# Antibody Fv mutations at the FeoA interface

The target is the ferrous iron uptake system component FeoA, from Cyclobacteriaceae.

Target sequence: MTADQLKISHSAIIEDLIDSPLKVNLMELGFLPGKKITLQFKAPSNGPLAFLIENTLLALRKQEAALLQVKIIS

Starting Fv, numbered sequentially along each chain: VH: EVQLVQSGAEVKKPGSSVKVSCKASGYTLTDYPMHWVRQAPGQGLEWIGEIDPEDGKTNYNQKFKDRATLTVDKSTSTAYMELSSLRSEDTAVYYCARDEMEGLSTEYDFIWGQGTLVTVSS VL: DIQMTQSPSSVSASVGDRVTITCKASQGEHTWRAWYQQKPGKSPKLLIYAINKLQSGVPSRFSDSGSGTDFTLTISSLQPEDFATYFCQQINEYSMTFGGGTKVEIK

Backbone model:
């Protein structure tokens, strides 16, 4: 599944990043295979999603979060 | 440069309707939700609702859902807010606003239009 | 929907004063929060967004503290350009709610 499908307060492990022009940018922000992410906040409609990763909140748009292949852990 | 330019001030009578326009430039309108917020004189801000410009899906503040209509014209990159059955307490400055998420930003803000004064008086 | 109470509604202060503005929300789980500054005839300007992050170009004398339900904007040393109205905001998955505003004016 992809990170945009995560429910609020649920966590997942990043398994891979889908090839895209944004892949390097996502990796530079710390979205790397093996990292745990938690969806903390979600804006209305197709607004941004705030993920907790290594004690940092980072906001991604839905299309950006969909580039992260994840496995749910809770 | 992203800009939201709204239509000019309006004077309306009670019971009528108003339609405020918000023309977007410097970005692709359908990439971001559009919000509408109002501010009565000397008062705080009040969220009216939002529209996803891609499919036209709306969310309304329950206070306004029976009177407010949000629409988008994709061909002109223009969002509209219509408020019907106007009353004197609807006198306010009406703003359109868009999320300031461009690319992989770690910041989240609204880009605001300049505001449109709607005065409801007899 | 979130219910918001912002206090005080106004404060009279002098340059150099410390000003504190408080917001109480009916819920704070899974919400974003923000503080805005608005000068007469202008649209609101974001000061602090999300988890205690100052927006670019916002002076460090502005700070946010507190919880998801009780949070405070502090201006540590008021400057002439800080006389304005301030609003808190909360956003959840379904809605946005603003506080009633606090007018900071010259004593």
């Amino acid at each position: 599944m992809t990170a945009d499908q995560l429910k609020i307060s649920h966590s997942a492990i990043i398994e891979d990043l889908i090839d895209s022009p944004l892949k390097v940018n996502l990796m530079e922000l710390g979205f790397l295979p093996g990292k745990k992410i938690t969806l903390q906040f979600k804006a209305p409609s197709n607004g941004p999603l705030a993920f907790l990763i290594e004690n940092t909140l980072l906001a991604l748009r839905k299309q950006e979060a969909a580039l992260l292949q994840v496995k749910i852990i809770s | 440069e992203v800009q939201l330019v709204q239509s000019g001030a309006e004077v309306k009578k009670p019971g009528s309707s108003v339609k405020v326009s918000c023309k977007a430039s410097g970005y692709t309108l359908t990439d971001y939700p559009m919000h509408w917020v109002r501010q009565a004189p000397g008062q705080g801000l009040e969220w009216i609702g939002e529209i996803d410009p891609e499919d036209g899906k709306t969310n309304y503040n329950q206070k306004f859902k029976d009177r407010a209509t949000l629409t988008v014209d994709k061909s002109t990159s223009t969002a509209y807010m219509e408020l019907s059955s106007l009353r004197s307490e609807d006198t306010a400055v009406y703003y359109c606003a868009r999320d300031e998420m461009e690319g992989l930003s770690t910041e989240y803000d609204f880009i605001w239009g300049q505001g449109t004064l709607v005065t409801v008086s007899s | 929907d979130i219910q918001m109470t912002q206090s005080p509604s106004s404060v009279s202060a002098s340059v150099g004063d410390r000003v504190t503005i408080t917001c109480k929300a009916s819920q704070g789980e899974h919400t974003w929060r923000a503080w805005y500054q608005q000068k007469p005839g202008k649209s609101p300007k974001l000061l602090i967004y999300a988890i205690n992050k100052l927006q670019s170009g916002v002076p460090s004398r502005f700070s946010d503290s507190g919880s998801g339900t009780d949070f405070t904007l502090t201006i540590s040393s008021l400057q002439p350009e800080d006389f304005a109205t301030y609003f808190c905001q909360q956003i959840n998955e379904y809605s946005m709610t603003f506080g009633g505003g606090t007018k900071v004016e010259i004593k």

All structures and mutation effects described here are computed predictions, not measurements.

## 1. Heavy Met101Phe

Heavy Met101, in CDR-H3, rests against target Pro48, Ala59, Leu60 and Arg61. For heavy Met101Phe, the model expects binding to hold.

The phenylalanine keeps these neighbours, and its backbone gains a hydrogen bond to target Arg61. The ring seems to fit without offering a net advantage, so the starting design remains the current lead.

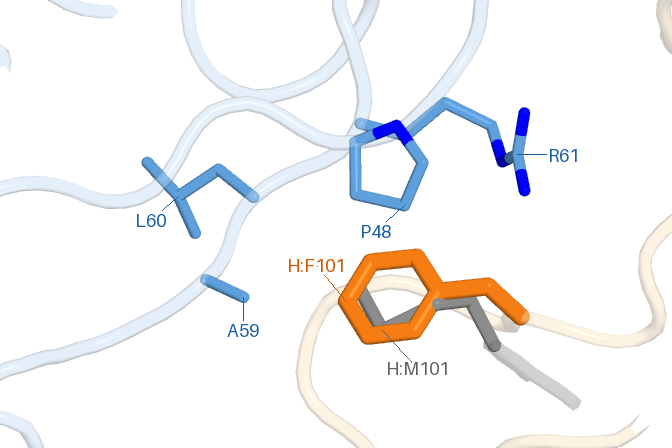
Heavy Met101Phe, with the old side chain in gray, the new one in orange, and target Pro48, Ala59, Leu60 and Arg61 in blue. These views use one predicted model apiece and draw its polar contacts as dashes; only those that persist from model to model count as bonds in the text.

## 2. Heavy Asp52Lys + light Thr31Ile

Heavy Asp52, in CDR-H2, hydrogen bonds to target Asn46, while light Thr31, in CDR-L1, grazes target Phe41. Set against the current lead, the variant is predicted to bind less well.

The model cannot place it reliably, so no contacts explain the loss. Replacing a short hydrogen bond acceptor with a long, positive side chain may be the cause, but the light mutation could also contribute. Neither is kept.

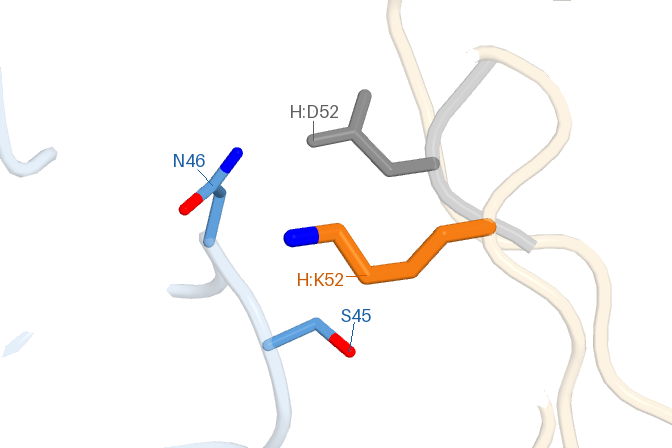
Heavy Asp52Lys beside target Ser45 and Asn46.

## 3. Heavy Gly103Leu + heavy Thr106Gln

In CDR-H3, heavy Gly103 only brushes target Arg61 and Glu64, and heavy Thr106 lies against target Leu58. With these mutations, the Fv is predicted to bind far more tightly, and it becomes the current lead.

Heavy Leu103 meets the target's helical residues Leu26, Leu29 and Glu64, taking over some packing from heavy Leu104. Heavy Gln106 lies along target Leu58 and Ala59 and hydrogen bonds to the latter's backbone. Burying hydrophobic surface and bonding to a strand are both plausible gains, though this trial cannot separate them.

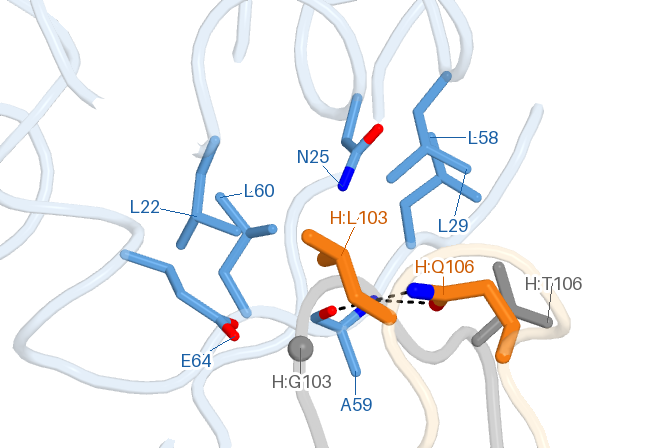
Heavy Gly103Leu + heavy Thr106Gln near target Leu29, Leu58, Ala59 and Glu64, with the old binder overlaid on the new pose.

## 4. Heavy Asp99Ser + heavy Gln106His

Heavy Asp99, in CDR-H3, forms a salt bridge with target Arg61, and heavy Gln106 contacts target Leu58 and the Ala59 backbone. If both mutations are made, binding is expected to be far poorer.

No dependable pose emerges. Serine cannot supply the charge, and a rigid histidine ring may not reproduce the reach of the glutamine amide, so both polar anchors may be lost together. The current lead stands.

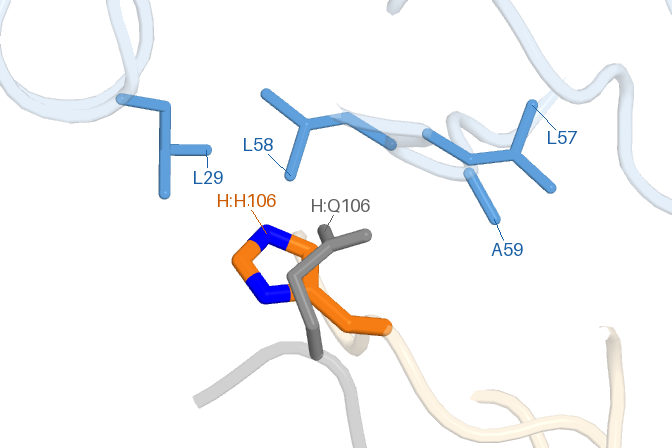
Heavy Gln106His with target Leu29, Leu57, Leu58 and Ala59.

## 5. Heavy Leu103Met + light Tyr94Asn

Heavy Leu103 sits against target Leu26, Leu29 and Glu64, while light Tyr94, in CDR-L3, skims target Pro44. The predicted effect of this pair is unfavorable, and it is dropped.

Heavy Met103 contacts target Leu22 instead, and light Asn94 stays peripheral. Heavy Asp31 and Leu104 gain backbone hydrogen bonds to the target, but the heavy Asp99 salt bridge disappears. The flexible methionine may seat the loop less well than branched leucine, although its effect is not isolated.

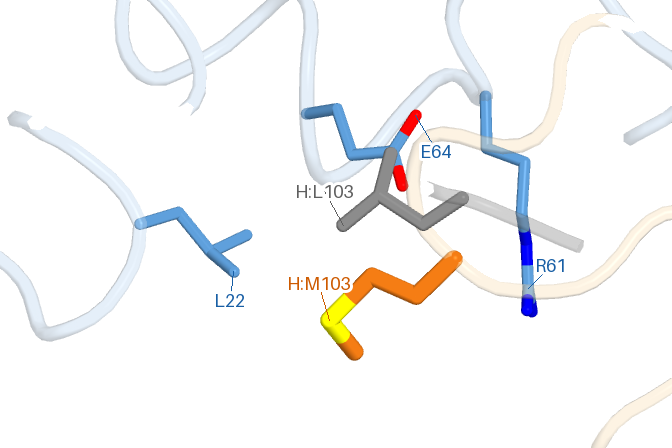
Heavy Leu103Met near target Leu22, Arg61 and Glu64, with the old binder overlaid on the new pose.

## 6. Heavy Leu104Tyr + light Tyr94Trp

Heavy Leu104, in CDR-H3, leans on target Asn25, and light Tyr94 has only glancing contact with target Pro44. For this pair, the model expects binding to fall.

Heavy Tyr104 leaves target Asn25 and merely grazes target Glu28 and Leu29, while light Trp94 gains nothing from its size. A bulky ring may fit poorly against this target helix, but either mutation could be responsible. Both are discarded.

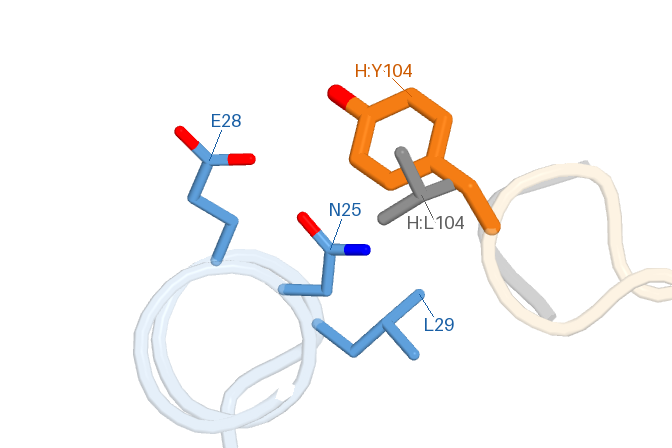
Heavy Leu104Tyr beside target Asn25, Glu28 and Leu29.

## 7. Heavy Met34Ile + heavy Met101Phe

Heavy Met34, in CDR-H1, has no consistent target contact, and heavy Met101 now touches target Pro48 and Ala59. Compared with the current lead, the variant's predicted binding is indistinguishable, and it is not adopted.

Heavy Ile34 stays off the interface, while heavy Phe101 keeps target Ala59 and exchanges Pro48 for Arg61. This looks like an even trade, consistent with trial 1.

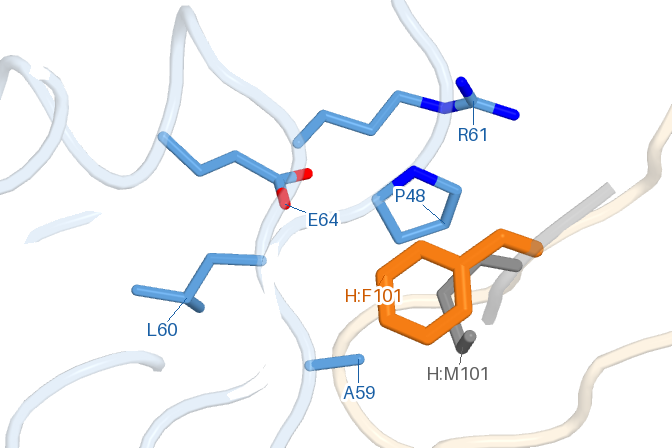
Heavy Met101Phe among target Pro48, Ala59, Leu60, Arg61 and Glu64.

## 8. Heavy Gln106Asn

Heavy Gln106 covers target Leu58 and Ala59 and hydrogen bonds to the Ala59 backbone. If it becomes asparagine, modelled binding is far poorer, so glutamine stays.

Heavy Asn106 scarcely reaches target Leu58, and the hydrogen bond is gone. Asparagine carries the same amide on a side chain one methylene shorter, so this single mutation suggests that reach is critical. A backbone partner held in a strand has little freedom to move toward a shorter side chain.

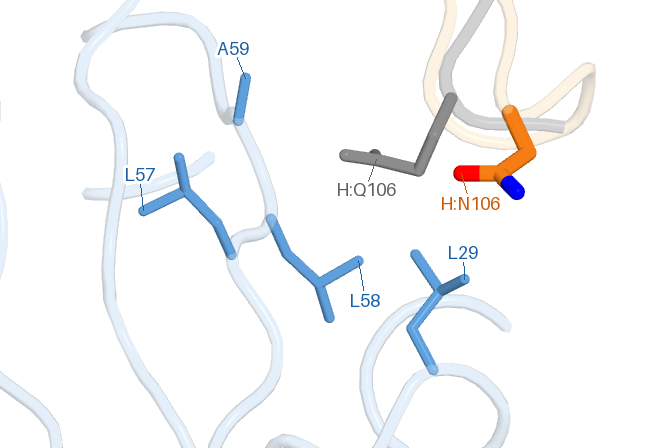
Heavy Gln106Asn with target Leu29, Leu57, Leu58 and Ala59.

## 9. Heavy Met101Phe + heavy Glu102Asp

Heavy Met101 contacts target Pro48 and Ala59, while its neighbour heavy Glu102 has no stable target partner. With these mutations, the Fv is predicted to bind much like the current lead.

Heavy Phe101 again settles on target Ala59 and Arg61, and heavy Asp102 remains unengaged. Shortening the acid appears to matter little in this setting. The current lead is unchanged.

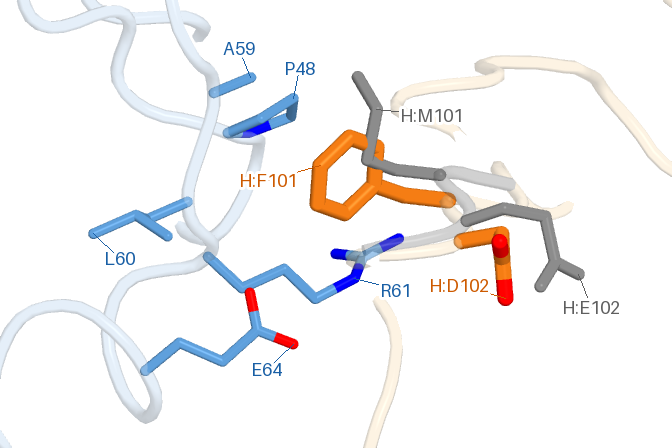
Heavy Met101Phe + heavy Glu102Asp with target Pro48, Ala59, Leu60, Arg61 and Glu64.

## 10. Heavy Met101Tyr + light Thr31Tyr

Heavy Met101 rests on target Pro48 and Ala59, and light Thr31 brushes target Phe41. The computed effect on binding is unfavorable, and the pair is set aside.

Heavy Tyr101 touches target Ala59 and Arg61 and hydrogen bonds to the Ala59 backbone, while light Tyr31 stays marginal. Elsewhere, heavy Asp52 loses its hydrogen bond to target Asn46, as does light His30 to the target Gln40 backbone. Accommodating the larger rings may cost more than the new bond returns.

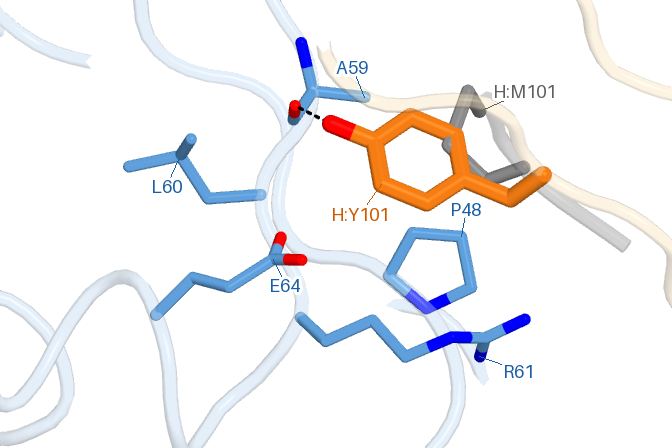
Heavy Met101Tyr among target Pro48, Ala59, Leu60, Arg61 and Glu64.

## 11. Heavy Asp52Glu

Heavy Asp52 hydrogen bonds to Asn46 in a target loop. For heavy Asp52Glu, the model expects binding to stay level.

Glutamate preserves the bond and adds some packing against the same residue. The site seems to accept either length of acid, and the current lead keeps its aspartate.

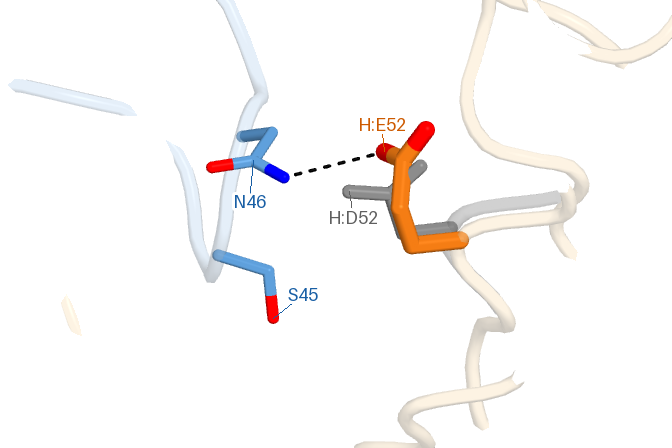
Heavy Asp52Glu beside target Ser45 and Asn46.

## 12. Heavy Glu102Asp + light Ser95Gly

Heavy Glu102 makes no lasting target contact, and light Ser95, in CDR-L3, grazes target Pro44. Set against the current lead, this variant has superior predicted binding and takes its place.

Heavy Asp102 and light Gly95 are no more engaged than their predecessors, so contacts do not explain the gain. The neutral result in trial 9 hints that the glycine matters, perhaps by relaxing the loop backbone, but neither mutation is tested alone.

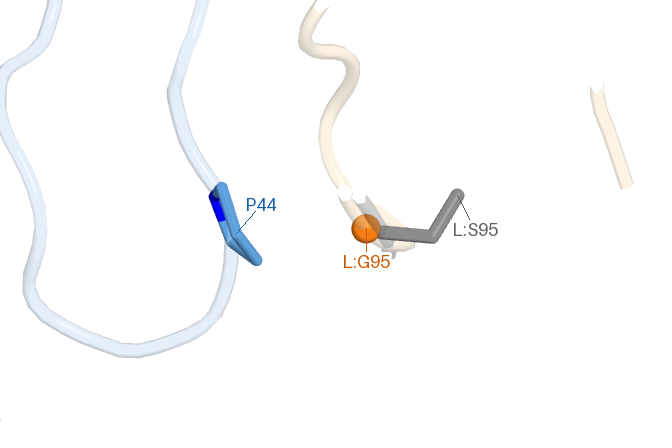
Light Ser95Gly beside target Pro44.

## 13. Heavy Met101Leu

In the current lead, heavy Met101 lies against target Pro48, Ala59 and Leu60. With leucine here, the Fv is predicted to bind more tightly, and the mutation is carried forward.

Heavy Leu101 touches the same residues, and the gain comes despite a lost salt bridge between light Glu93 and target Lys42. Leucine may fill this nonpolar patch more neatly, or give up less side-chain freedom on binding than methionine does.

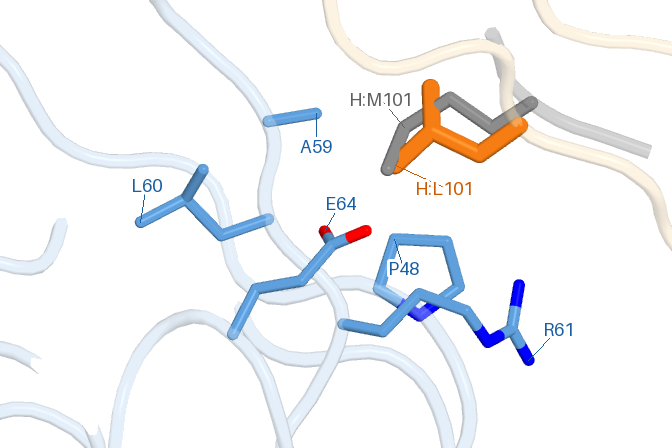
Heavy Met101Leu among target Pro48, Ala59, Leu60, Arg61 and Glu64.

## 14. Heavy Leu101Asp + light His30Thr

Heavy Leu101 covers target Pro48, Ala59 and Leu60. Light His30, in CDR-L1, touches target Ile8 and hydrogen bonds to target Ser9 and the Gln40 backbone. If both are replaced, binding is expected to be far poorer.

The modelled pose is too uncertain to interpret. Aspartate would put a charge on a nonpolar patch, and threonine is probably too short to reproduce the histidine's bonds. Neither is retained.

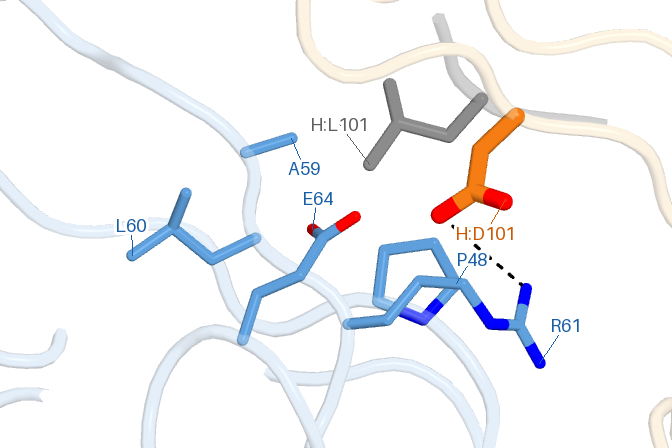
Heavy Leu101Asp with target Pro48, Ala59, Leu60, Arg61 and Glu64.

## 15. Heavy Tyr32Gly + heavy Leu103Arg

Heavy Tyr32, in CDR-H1, lies against target Arg61, and heavy Leu103 meets target Leu26, Leu29 and Glu64. The predicted effect is unfavorable, so the current lead stays.

Heavy Arg103 forms a salt bridge with target Glu64 and contacts target Leu22, Leu29 and Leu60. Heavy Gly32 only skims target Asn46 and Arg61, and packing is lost elsewhere at target Asn46, Pro48 and Leu57. The new ion pair apparently cannot offset removing the ring, placing a charge among leucines, or both.

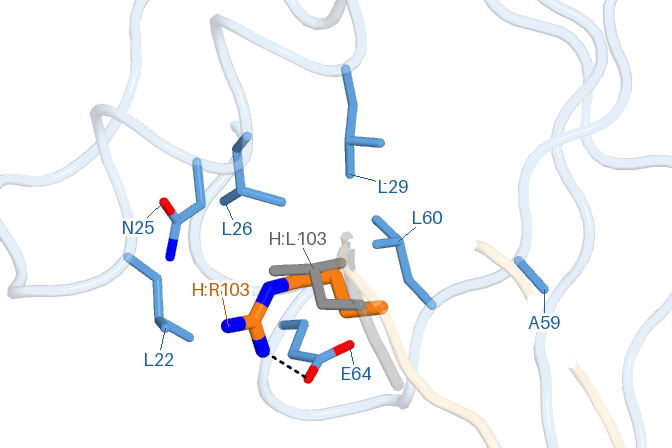
Heavy Leu103Arg near target Leu22, Leu26, Leu29, Leu60 and Glu64.

## 16. Heavy Leu101Met + light Gly95Ser

These mutations restore the starting residues at heavy Leu101, which contacts target Pro48, Ala59 and Leu60, and light Gly95, which brushes target Pro44. For this pair, the model expects binding to fall.

Heavy Met101 holds only target Ala59, and light Ser95 remains marginal. The reduced packing agrees with the preference for leucine in trial 13, though the serine may share the cost. The reversions are not kept.

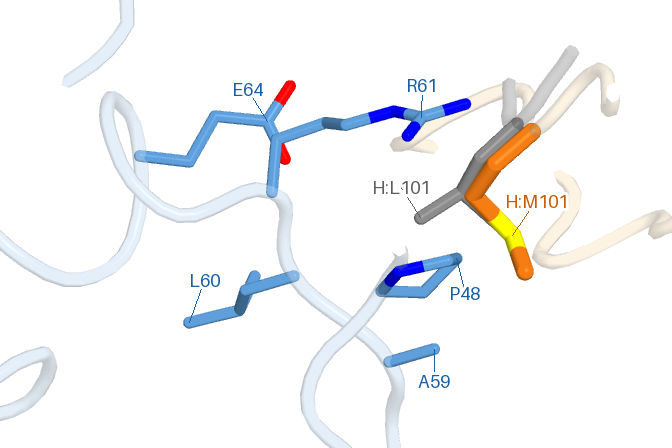
Heavy Leu101Met among target Pro48, Ala59, Leu60, Arg61 and Glu64.

## 17. Heavy Asp99Gln + heavy Tyr108Met

Heavy Asp99 pairs with the charge of target Arg61, and heavy Tyr108, also in CDR-H3, rests on target Pro48. Against the current lead, the variant's predicted binding is inferior, and it is dropped.

Heavy Gln99 touches target Pro48 but cannot form the salt bridge, while heavy Met108 leaves that proline and hardly reaches target Ala59. Losing the charge pair and losing aromatic packing on proline are both plausible costs.

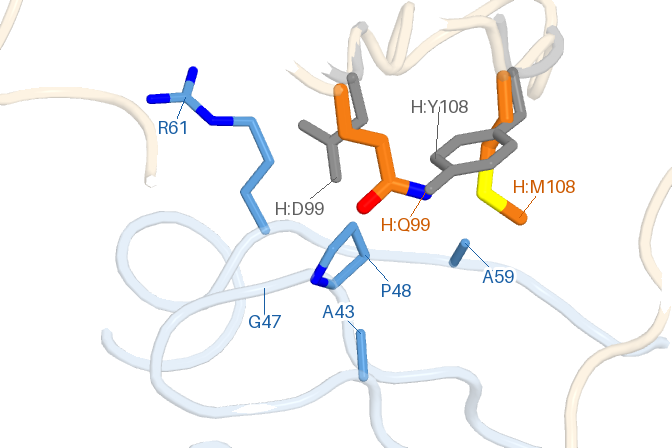
Heavy Asp99Gln + heavy Tyr108Met with target Ala43, Gly47, Pro48, Ala59 and Arg61.

## 18. Heavy Asp52His + heavy Leu101His

Heavy Asp52 now only grazes target Asn46, while heavy Leu101 sits on target Pro48, Ala59 and Leu60. If both become histidine, binding is expected to be far poorer.

Heavy His52 contacts and hydrogen bonds to target Ser45. Heavy His101 bonds to the target Ala59 backbone but gives up Pro48 and Leu60. The new bonds may not repay the lost hydrophobic packing and the cost of stripping water from polar rings. Neither mutation is kept.

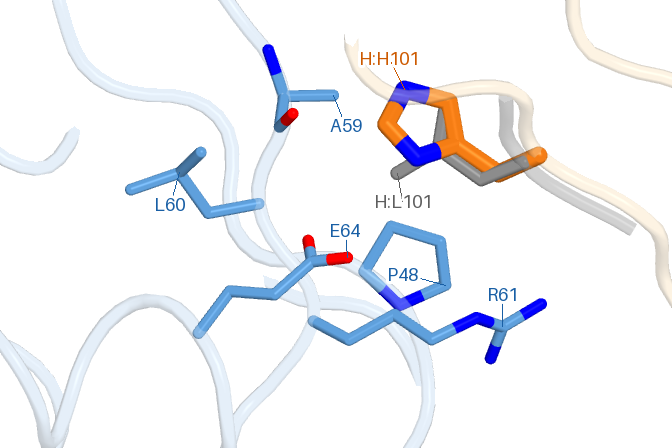
Heavy Leu101His with target Pro48, Ala59, Leu60, Arg61 and Glu64.

## Final design

The best design is the lead from trial 13, carrying heavy Met101Leu + heavy Glu102Asp + heavy Gly103Leu + heavy Thr106Gln + light Ser95Gly. Its interface is modelled with confidence, and its predicted binding is far better than that of the starting Fv.

Final sequence: VH: EVQLVQSGAEVKKPGSSVKVSCKASGYTLTDYPMHWVRQAPGQGLEWIGEIDPEDGKTNYNQKFKDRATLTVDKSTSTAYMELSSLRSEDTAVYYCARDELDLLSQEYDFIWGQGTLVTVSS VL: DIQMTQSPSSVSASVGDRVTITCKASQGEHTWRAWYQQKPGKSPKLLIYAINKLQSGVPSRFSDSGSGTDFTLTISSLQPEDFATYFCQQINEYGMTFGGGTKVEIK

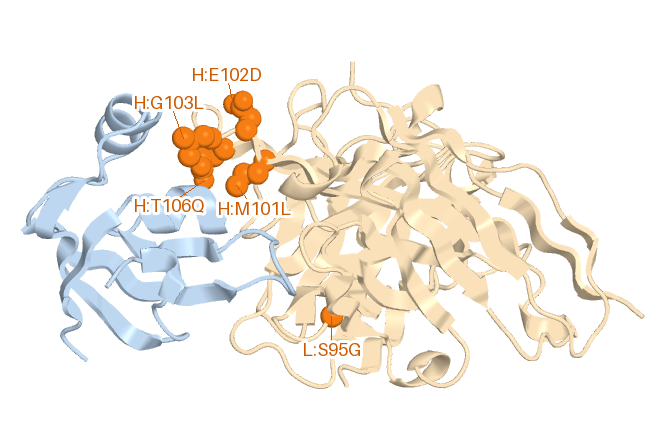
The final complex, with the target in pale blue, the binder in pale orange and side chains that differ from the start as orange spheres.

## What FeoA wants from a binder

The predictions favor a CDR-H3 that combines aliphatic packing with well-placed polar groups. Leucine does best among the residues tried at heavy 101, on target Pro48, Ala59 and Leu60, where phenylalanine only matches methionine. Heavy 106 favors glutamine, which is long enough to reach the target Ala59 backbone. Both preferences rest on single mutations.

Paired mutations give less direct support for leucines at heavy 103 and 104 against the target helices, for heavy Asp99 and Tyr32 at target Arg61, and for heavy Tyr108 on target Pro48. The same holds for light His30 near target Ser9 and Gln40, and for glycine at light 95. Heavy 52 accepts either acid.

The predictions argue against shortening heavy Gln106 and, more tentatively, against polar or charged residues at heavy 101, methionine or arginine at heavy 103, tyrosine at heavy 104, and lysine or histidine at heavy 52. Several variants gain a hydrogen bond or salt bridge and still lose predicted binding, so new polar contacts look most useful when the surrounding packing is preserved.